# Substitutions at a nanobody interface with an AsnC family regulator

An aspartate on an exposed helix marks the binding site on this target, an AsnC family transcriptional regulator from an unclassified Thermofilum. A glycine lies one turn further along the helix, and leucine, methionine and isoleucine side chains form a nonpolar patch nearby. All structures and binding effects described here are computed, not measured.

Target sequence, possibly a single domain of the protein: MLHVIEVRKPITAYLLATVRTGKEYETLELIRSMKGVKEALITYGLWDLVVKIEVDNLTELDKIISDIRGIEWIERTTTLIGV

Starting nanobody (VHH, 121 residues): QVQLVESGGGLVQAGGSLRLSCAASGFTFSSNAMYWYRQAPGKEREWVAAIFITDGYTRYADSVKGRFTISRDNAKNTVYLQMNSLKPEDTAVYYCNVVIWSDDYTKTSYWGQGTQVTVSA

The predicted pose of the binder on its target:
């Protein structure tokens, strides 16, 4: 008998972003307080910011990604969704 | 085309209140976070308040927390900033803002014309 995997398990995702020079901490403070954000770090290297997100479904993930991408100082993002 | 039109600014004495409005069109309003910024003469534009897609989820700059309230009416495509206990330091042009992504790599920040708020001592 095949068991259907329930979609109710939390989804973990990591959003990587580049941020306008000089706005890293302001951007971090906006993101750190968002519902579903478990951790946000300013990073050294190719990406300026890494955001760990835990949500119940892809619809809620899309809302958080859209909210982050709506910050004026965000320049580039990519999202890695855990399996 | 995306348009944002702020209104409700004016001259008010310290301790007074004003309510700013931003009428929005040309995009799916309910699917976007909305922001208020302000710019005082000789200063960089600074973030003031945000209202996110999630109902009731709002954030404020420390300088306005407890005095300002952002809200939205999705039926009217309008975002508001209720400003209470105004101080001379709140004197600035207030802008509403939305960021729209046309694809994964291309974004445009849209700003209204601004509305002047002047708070006299």
């Amino acid at each position: 008998m095949l068991h259907v995997i329930e979609v109710r398990k939390p989804i973990t995702a990591y959003l990587l972003a580049t941020v306008r020079t000089g706005k890293e901490y302001e951007t971090l403070e906006l993101i750190r307080s968002m519902k579903g954000v478990k951790e946000a770090l300013i990073t050294y290297g190719l990406w300026d910011l890494v955001v760990k997100i835990e949500v119940d479904n892809l619809t809620e993930l899309d809302k958080i990604i859209s909210d982050i991408r709506g910050i004026e100082w965000i320049e580039r993002t990519t999202t890695l969704i855990g399996v | 085309q995306v348009q944002l039109v702020e209104s409700g600014g004016g001259l008010v004495q310290a301790g007074g209140s004003l309510r700013l409005s931003c009428a929005a069109s040309g995009f799916t309003f309910s699917s976007n976070a909305m922001y208020w910024y302000r710019q005082a003469p000789g200063k960089e534009r600074e973030w003031v308040a945000a209202i996110f897609i999630t109902d009731g989820y709002t954030r404020y700059a420390d300088s306005v927390k407890g005095r300002f309230t952002i809200s939205r009416d999705n039926a009217k495509n309008t975002v508001y900033l209720q400003m209470n206990s105004l101080k001379p330091e709140d004197t600035a042009v207030y802008y509403c803002n939305v960021v729209i992504w046309s694809d994964d790599y291309t974004k445009t920040s849209y700003w209204g014309q601004g509305t002047q708020v002047t708070v006299s001592a």

Numbering is sequential along each chain and follows no antibody scheme. In the starting model, the binder's CDR2 meets the aspartate, target D67, along with target S33 and M34. CDR1 rests on target G70 and I71, CDR3 runs along target R69 to I74, and framework W47 covers target L30 and W73. Each candidate is built from and compared with the incumbent, the best design so far.

## 1. F52Y/V99Q/K107M

Per the model, F52Y/V99Q/K107M probably impairs recognition of the target severely. In the starting binder, F52 lies against target M34 and D67, V99 covers target G70, and K107 hydrogen-bonds to the backbone of target E72 and I74. The candidate cannot be placed reliably on the target, so its contacts are unknown and no single substitution can be blamed. The starting design remains the incumbent.

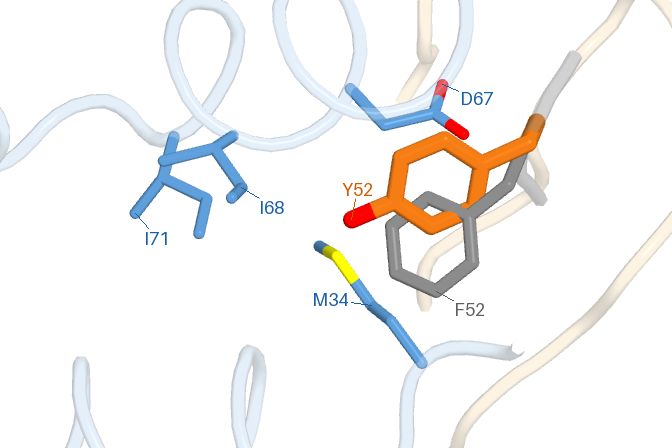
F52Y, laid onto the earlier design's pose, with the old side chain in gray, the new one in orange and target M34, D67, I68 and I71 in blue. Throughout, dashed lines are the polar contacts of just the one model drawn; the text counts only contacts that most of the models share.

## 2. Y57G

For binding to the target, Y57G is predicted to be beneficial. The CDR2 tyrosine contacts target S33 and M34 and hydrogen-bonds to their backbone, whereas glycine makes no lasting contact. Binder T54 now meets target K63 and I64, and binder R59 reaches target L30. The salt bridge from binder E44 to target K23 disappears, as does the backbone hydrogen bond from binder D104 to target R69.

Removing the ring may let the rest of CDR2 settle closer to the target. This candidate becomes the incumbent.

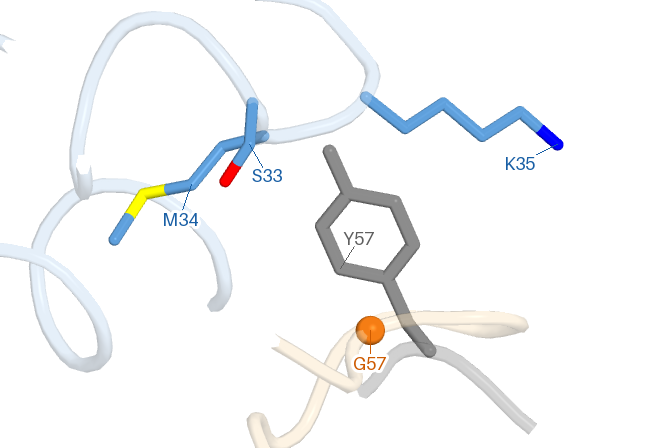
Y57G beside target S33, M34 and K35.

## 3. F52E

With F52E in place, the binder is expected to underperform the incumbent. The CDR2 phenylalanine spans target M34 and D67, while glutamate loses M34 and brings its negative charge close to D67. Binder R59 picks up target M34, but binder Y35 loses a hydrogen bond to the backbone of target I71. Charge repulsion and reduced nonpolar contact are plausible causes, and F52 is retained.

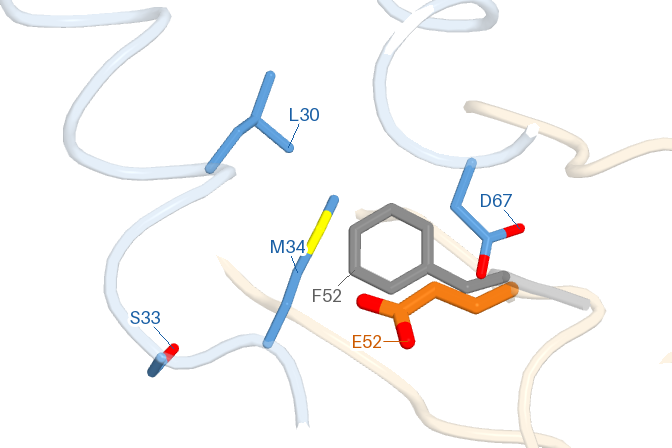
F52E with target L30, S33, M34 and D67.

## 4. D104N

If the binder undergoes D104N, its complex with the target is predicted to form about as readily. The CDR3 aspartate only grazes target R69 and T77, and the asparagine hydrogen-bonds to R69 through its backbone. That bond requires no particular side chain, and the charge at this position appears to matter little. The substitution is not adopted.

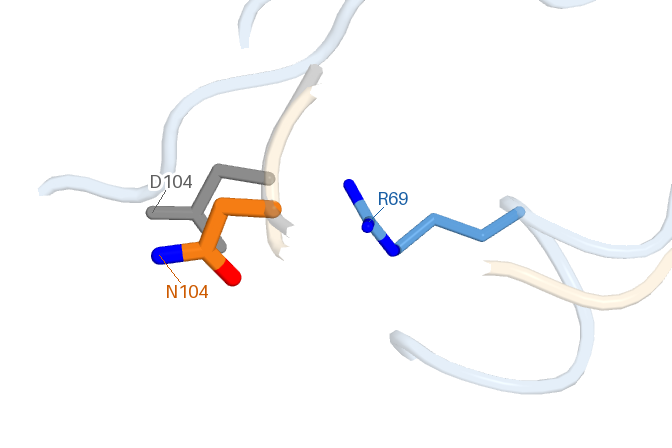
D104N next to target R69.

## 5. K107W

The computed binding outlook for K107W is likely negative. The CDR3 lysine's hydrogen bonds to the backbone of target E72 and I74 give way to packing against target E75 and a bond to its backbone. Binder W101 gains contact with target R76 and binder D104 forms a salt bridge with target R69, but binder I53 stops packing against target D67. A flexible amine may suit the backbone carbonyls of this target loop better than a bulky ring does. K107 stays.

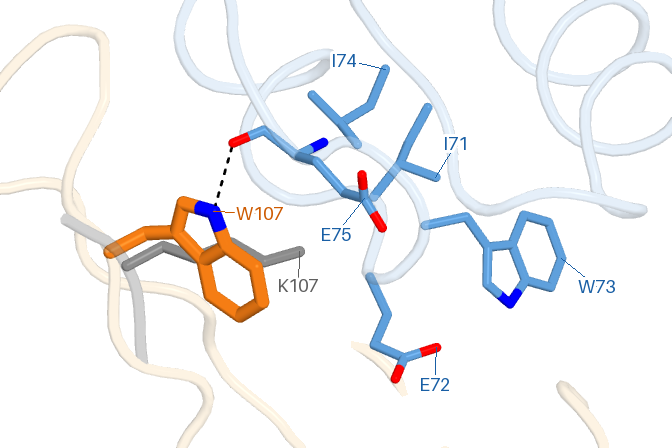
K107W along target I71, E72, W73, I74 and E75.

## 6. S31E/A33R/Y35R

Carrying S31E/A33R/Y35R, the modelled complex appears far less stable than the incumbent's. In CDR1, binder S31 and A33 only brush target S66 and D67, respectively, while binder Y35 lies over target G70 and I71 and bonds to the I71 backbone. No dependable binding geometry emerges for the candidate, which is dropped. Long, charged side chains may fit poorly this close to the helix, although their effects cannot be separated.

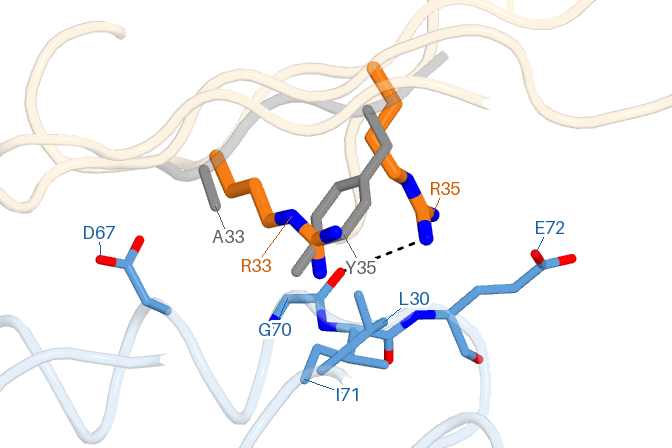
Y35R and A33R with target L30, D67, G70, I71 and E72.

## 7. F52K/T54R/V99S

Per the model, F52K/T54R/V99S probably weakens recognition of the target greatly. It replaces the nonpolar side chains that cover target M34 and G70. It also replaces binder T54, which sits against target K63 and I64 and hydrogen-bonds to target D67. The candidate's placement is too uncertain to read contacts from, but adding positive charge near the aspartate evidently does not suffice in this combination. The incumbent stands.

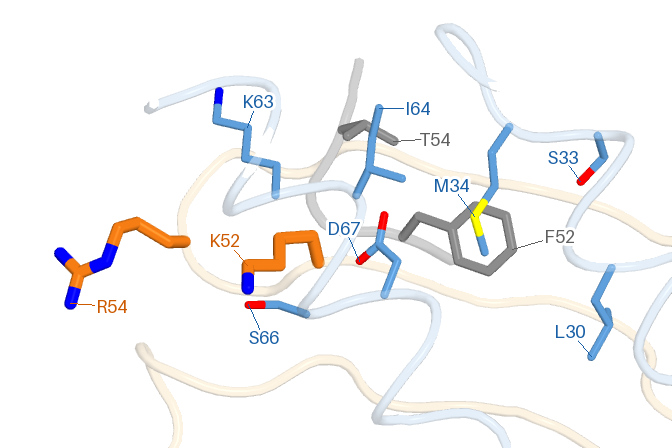
F52K and T54R near target M34, K63, I64 and D67.

## 8. V99P

For binding to the target, V99P is predicted to be very harmful. Proline still touches target G70, as the CDR3 valine does. Binder Y35 loses its packing against target I71 and binder D103 its backbone bond to target R69, while binder Y37 and K107 gain contacts with target E72 and I71, respectively. These exchanges hardly explain so large a decline. Proline may distort the base of CDR3, since it restricts the backbone and lacks an amide hydrogen. V99 is kept.

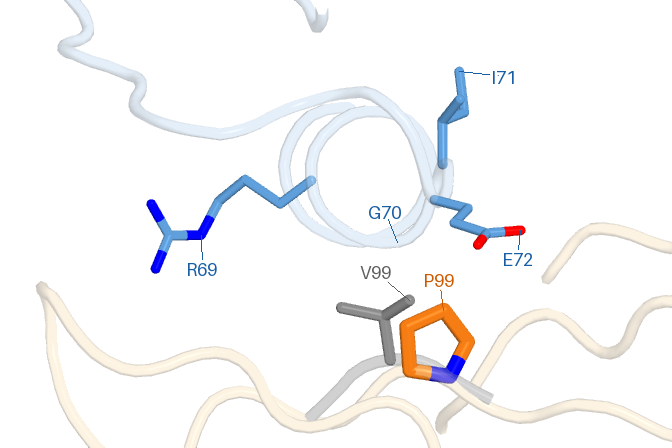
V99P facing target R69, G70, I71 and E72.

## 9. F52Y/N97H/K107V

With F52Y/N97H/K107V in place, the binder is expected to fall far short of the incumbent. Binder Y52 hydrogen-bonds to target D67 and trades target M34 for K63. Binder N97 has only a marginal contact with target E72, and H97 holds no steady one. Binder V107 exchanges the lysine's bonds for packing against target R69 and E75 and a main-chain bond with E75.

The whole binder shifts, and although its Y105 reaches target T78, its W47 leaves target L30 and W73 and its I53 leaves target K63. The new bonds apparently do not offset this lost packing, and the candidate is set aside.

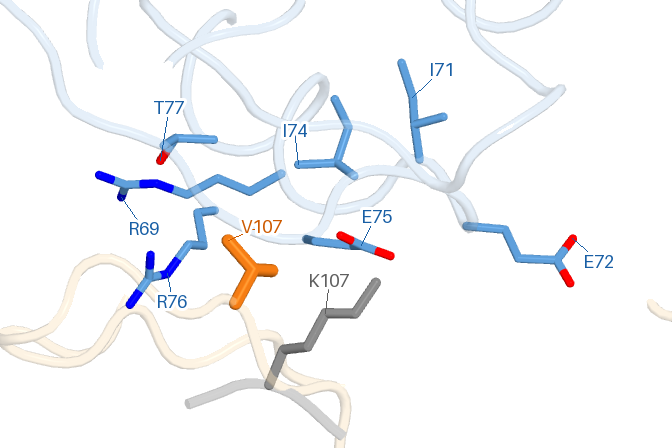
K107V near target R69, E72, I74 and E75.

## 10. F52L/V99L/D103I

If the binder undergoes F52L/V99L/D103I, its complex is predicted to form much less readily. In the incumbent, F52 and V99 supply packing, and the backbone of D103 in CDR3 bonds to target R69. The candidate yields no trustworthy pose and is not kept. Both leucines preserve nonpolar character, so shape may matter too, but D103I could equally be responsible.

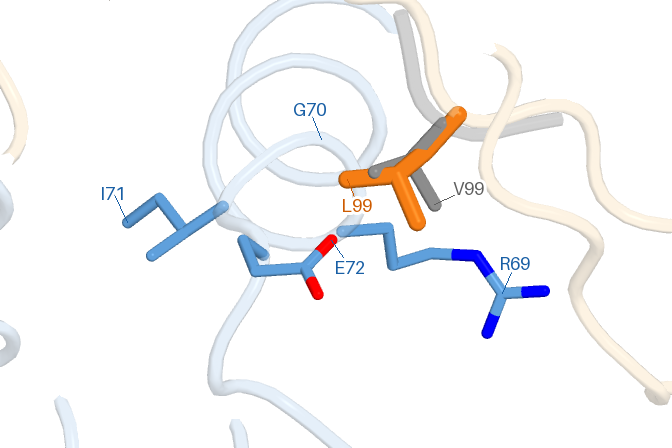
V99L with target R69, G70, I71 and E72.

## 11. Y105D

The computed binding outlook for Y105D is likely neutral. The CDR3 tyrosine scarcely reaches target R76, whereas aspartate forms a salt bridge with target R69. Binder W101 gains contact with target R76, but hydrogen bonds from binder Y35 to target I71 and from binder D103 to target R69 are lost. Gains and losses may cancel, and exposed salt bridges often contribute little. Y105 remains.

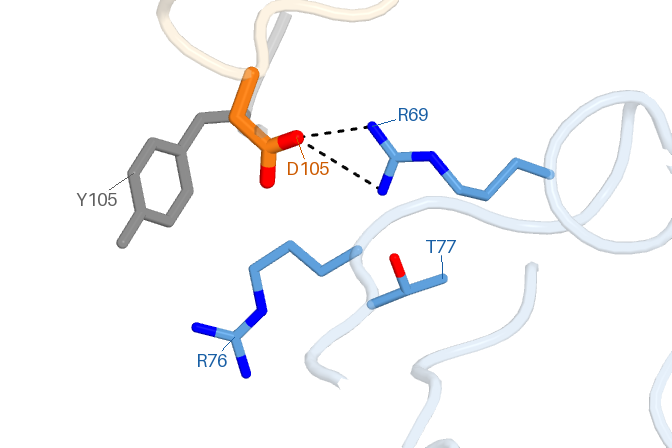
Y105D beside target R69, R76 and T77.

## 12. A33S/I53T/T54V

Carrying A33S/I53T/T54V, the modelled complex appears more stable than the incumbent's. The new CDR1 serine only skims target D67 and G70. In CDR2, T53 gives up the isoleucine's packing against target K63 and D67 but adds a side-chain hydrogen bond to D67. Binder V54 loses the threonine's side-chain bond to that aspartate and lies against target M34 and I64. Both positions keep their backbone bonds to target D67. Elsewhere, binder F52 reaches target L30 and binder D55 meets target K35, while binder W111 leaves target E72.

In effect, the hydroxyl moves from position 54 to 53, leaving a nonpolar side chain facing nonpolar target residues. This may be the better match, though no substitution is tested alone. All three enter the incumbent.

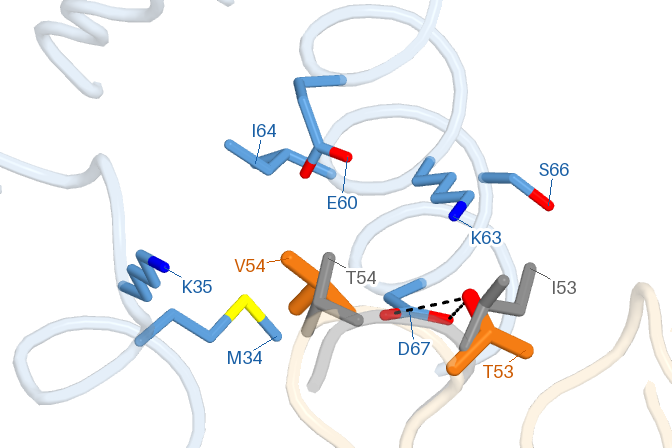
T54V and I53T among target M34, K35, K63, I64 and D67.

## 13. F52W/R59H/W101E

Per the model, F52W/R59H/W101E probably impairs recognition of the target sharply. Binder W52 keeps the phenylalanine's partners. In CDR2, H59 still touches target L30 and S33 but lacks the arginine's hydrogen bonds to them. In CDR3, E101 forms a salt bridge with target R69 in place of the tryptophan's packing and bond to the R69 backbone. Despite some new contacts elsewhere, binder W47 loses target W73, and binder D103 and K107 lose bonds to target R69 and E72, respectively. The cost may be spread over several positions, and the incumbent is unchanged.

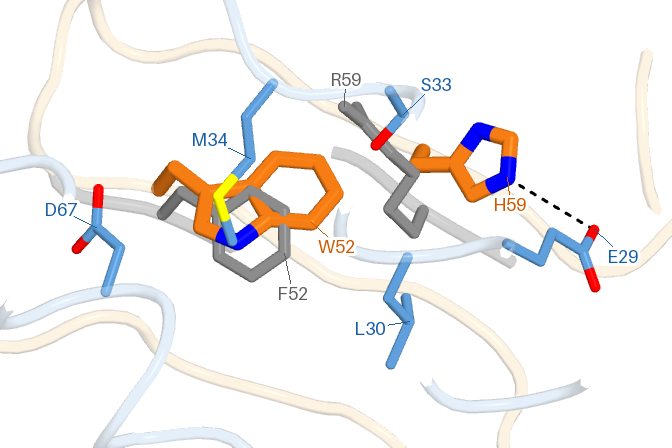
F52W and R59H with target E29, L30, S33, M34 and D67.

## 14. W101R

For binding to the target, W101R is predicted to be strongly detrimental. Arginine preserves the bond to the backbone of target R69 and adds bonds to the backbone of target I74 and E75, while binder D104 gains a salt bridge with target R69. However, the new positive charge sits close to that same target arginine, and binder F52 loses target L30. Repulsion and the loss of a broad aromatic face probably outweigh the added bonds. W101 is retained.

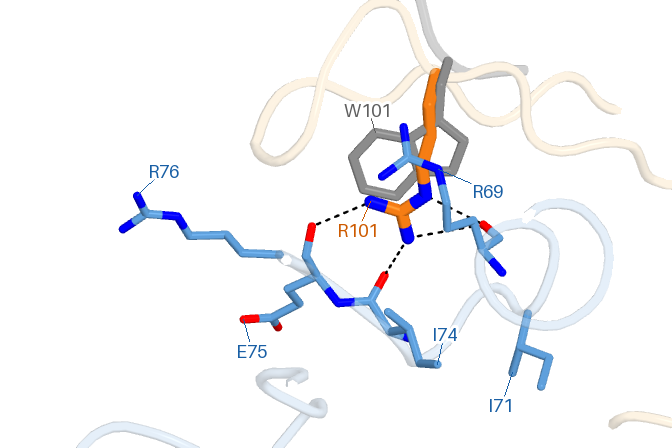
W101R beside target R69, I74, E75 and R76.

## 15. T53K/D55V/R59F

With T53K/D55V/R59F in place, the binder is expected to underperform the incumbent by a wide margin. Binder K53 hydrogen-bonds to target S66 and holds target D67 only through its own backbone. Binder V55 loses the aspartate's contact with target K35. Binder F59 rests on target S33 and M34 but cannot reproduce the arginine's hydrogen bonds. The loss of these polar CDR2 contacts may outweigh new framework contacts with target W73 and K23. None of the substitutions is kept.

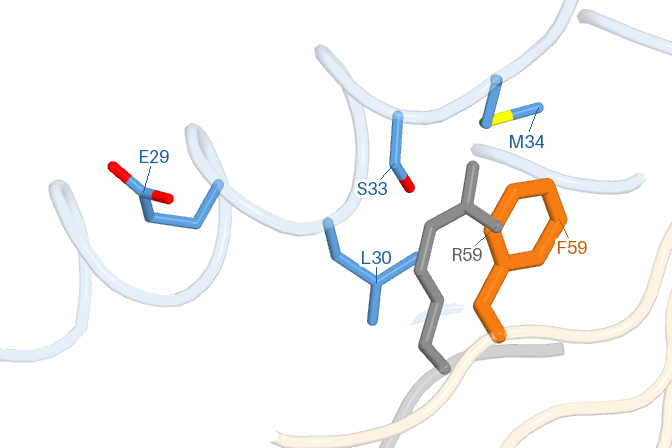
R59F near target E29, L30, S33 and M34.

## 16. Y35F

If the binder undergoes Y35F, its complex with the target is predicted to form more readily. The CDR1 ring stays on target G70 and I71, although the hydroxyl and its bonds to their backbone are gone. Binder V54 gains target K63 and binder W111 regains target E72, while binder F52 loses target L30. The hydroxyl's bonds may not have repaid the cost of removing it from water. This candidate becomes the incumbent.

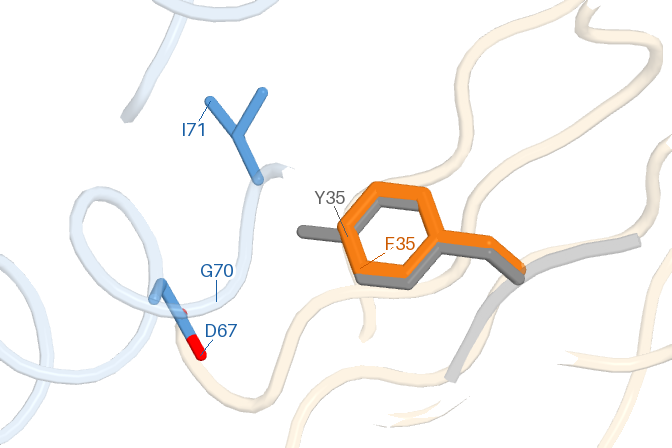
Y35F with target D67, G70 and I71.

## The final design and the target's preferences

The best design carries A33S/Y35F/I53T/T54V/Y57G. It is predicted to bind far better than the starting nanobody, and its interface is modelled with confidence.

Final sequence: QVQLVESGGGLVQAGGSLRLSCAASGFTFSSNSMFWYRQAPGKEREWVAAIFTVDGGTRYADSVKGRFTISRDNAKNTVYLQMNSLKPEDTAVYYCNVVIWSDDYTKTSYWGQGTQVTVSA

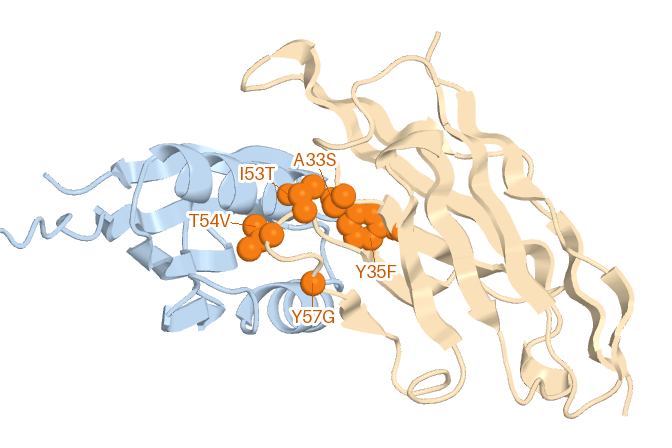
The whole final complex, with the target in pale blue, the binder in pale orange and side chains that differ from the start as orange spheres.

The predictions favor a binder that meets target D67 with neutral hydrogen-bond donors and surrounds it with nonpolar packing. The backbone at binder positions 53 and 54 and the T53 hydroxyl supply the bonds, while binder F52 and V54 cover target M34, I64 and I71. Over target G70, the favored residues are phenylalanine at binder position 35 and valine at 99. Glycine is preferred to tyrosine at 57.

Around this center, the favored design keeps an aromatic W101 against target R69, the amine of K107 at the backbone of target E72 and I74, the long donor R59 at target L30 and S33, and the W47 ring on target L30 and W73. Support for R59 comes only from combined substitutions, and W47 is never varied. Binder positions 104 and 105 tolerate the changes tried.

The predictions argue against an acid at binder position 52, proline at 99, arginine at 101 and tryptophan at 107. They also disfavor every combination tried that replaces F52, and suggest that an added hydrogen bond or salt bridge is rarely worth disturbing the central packing.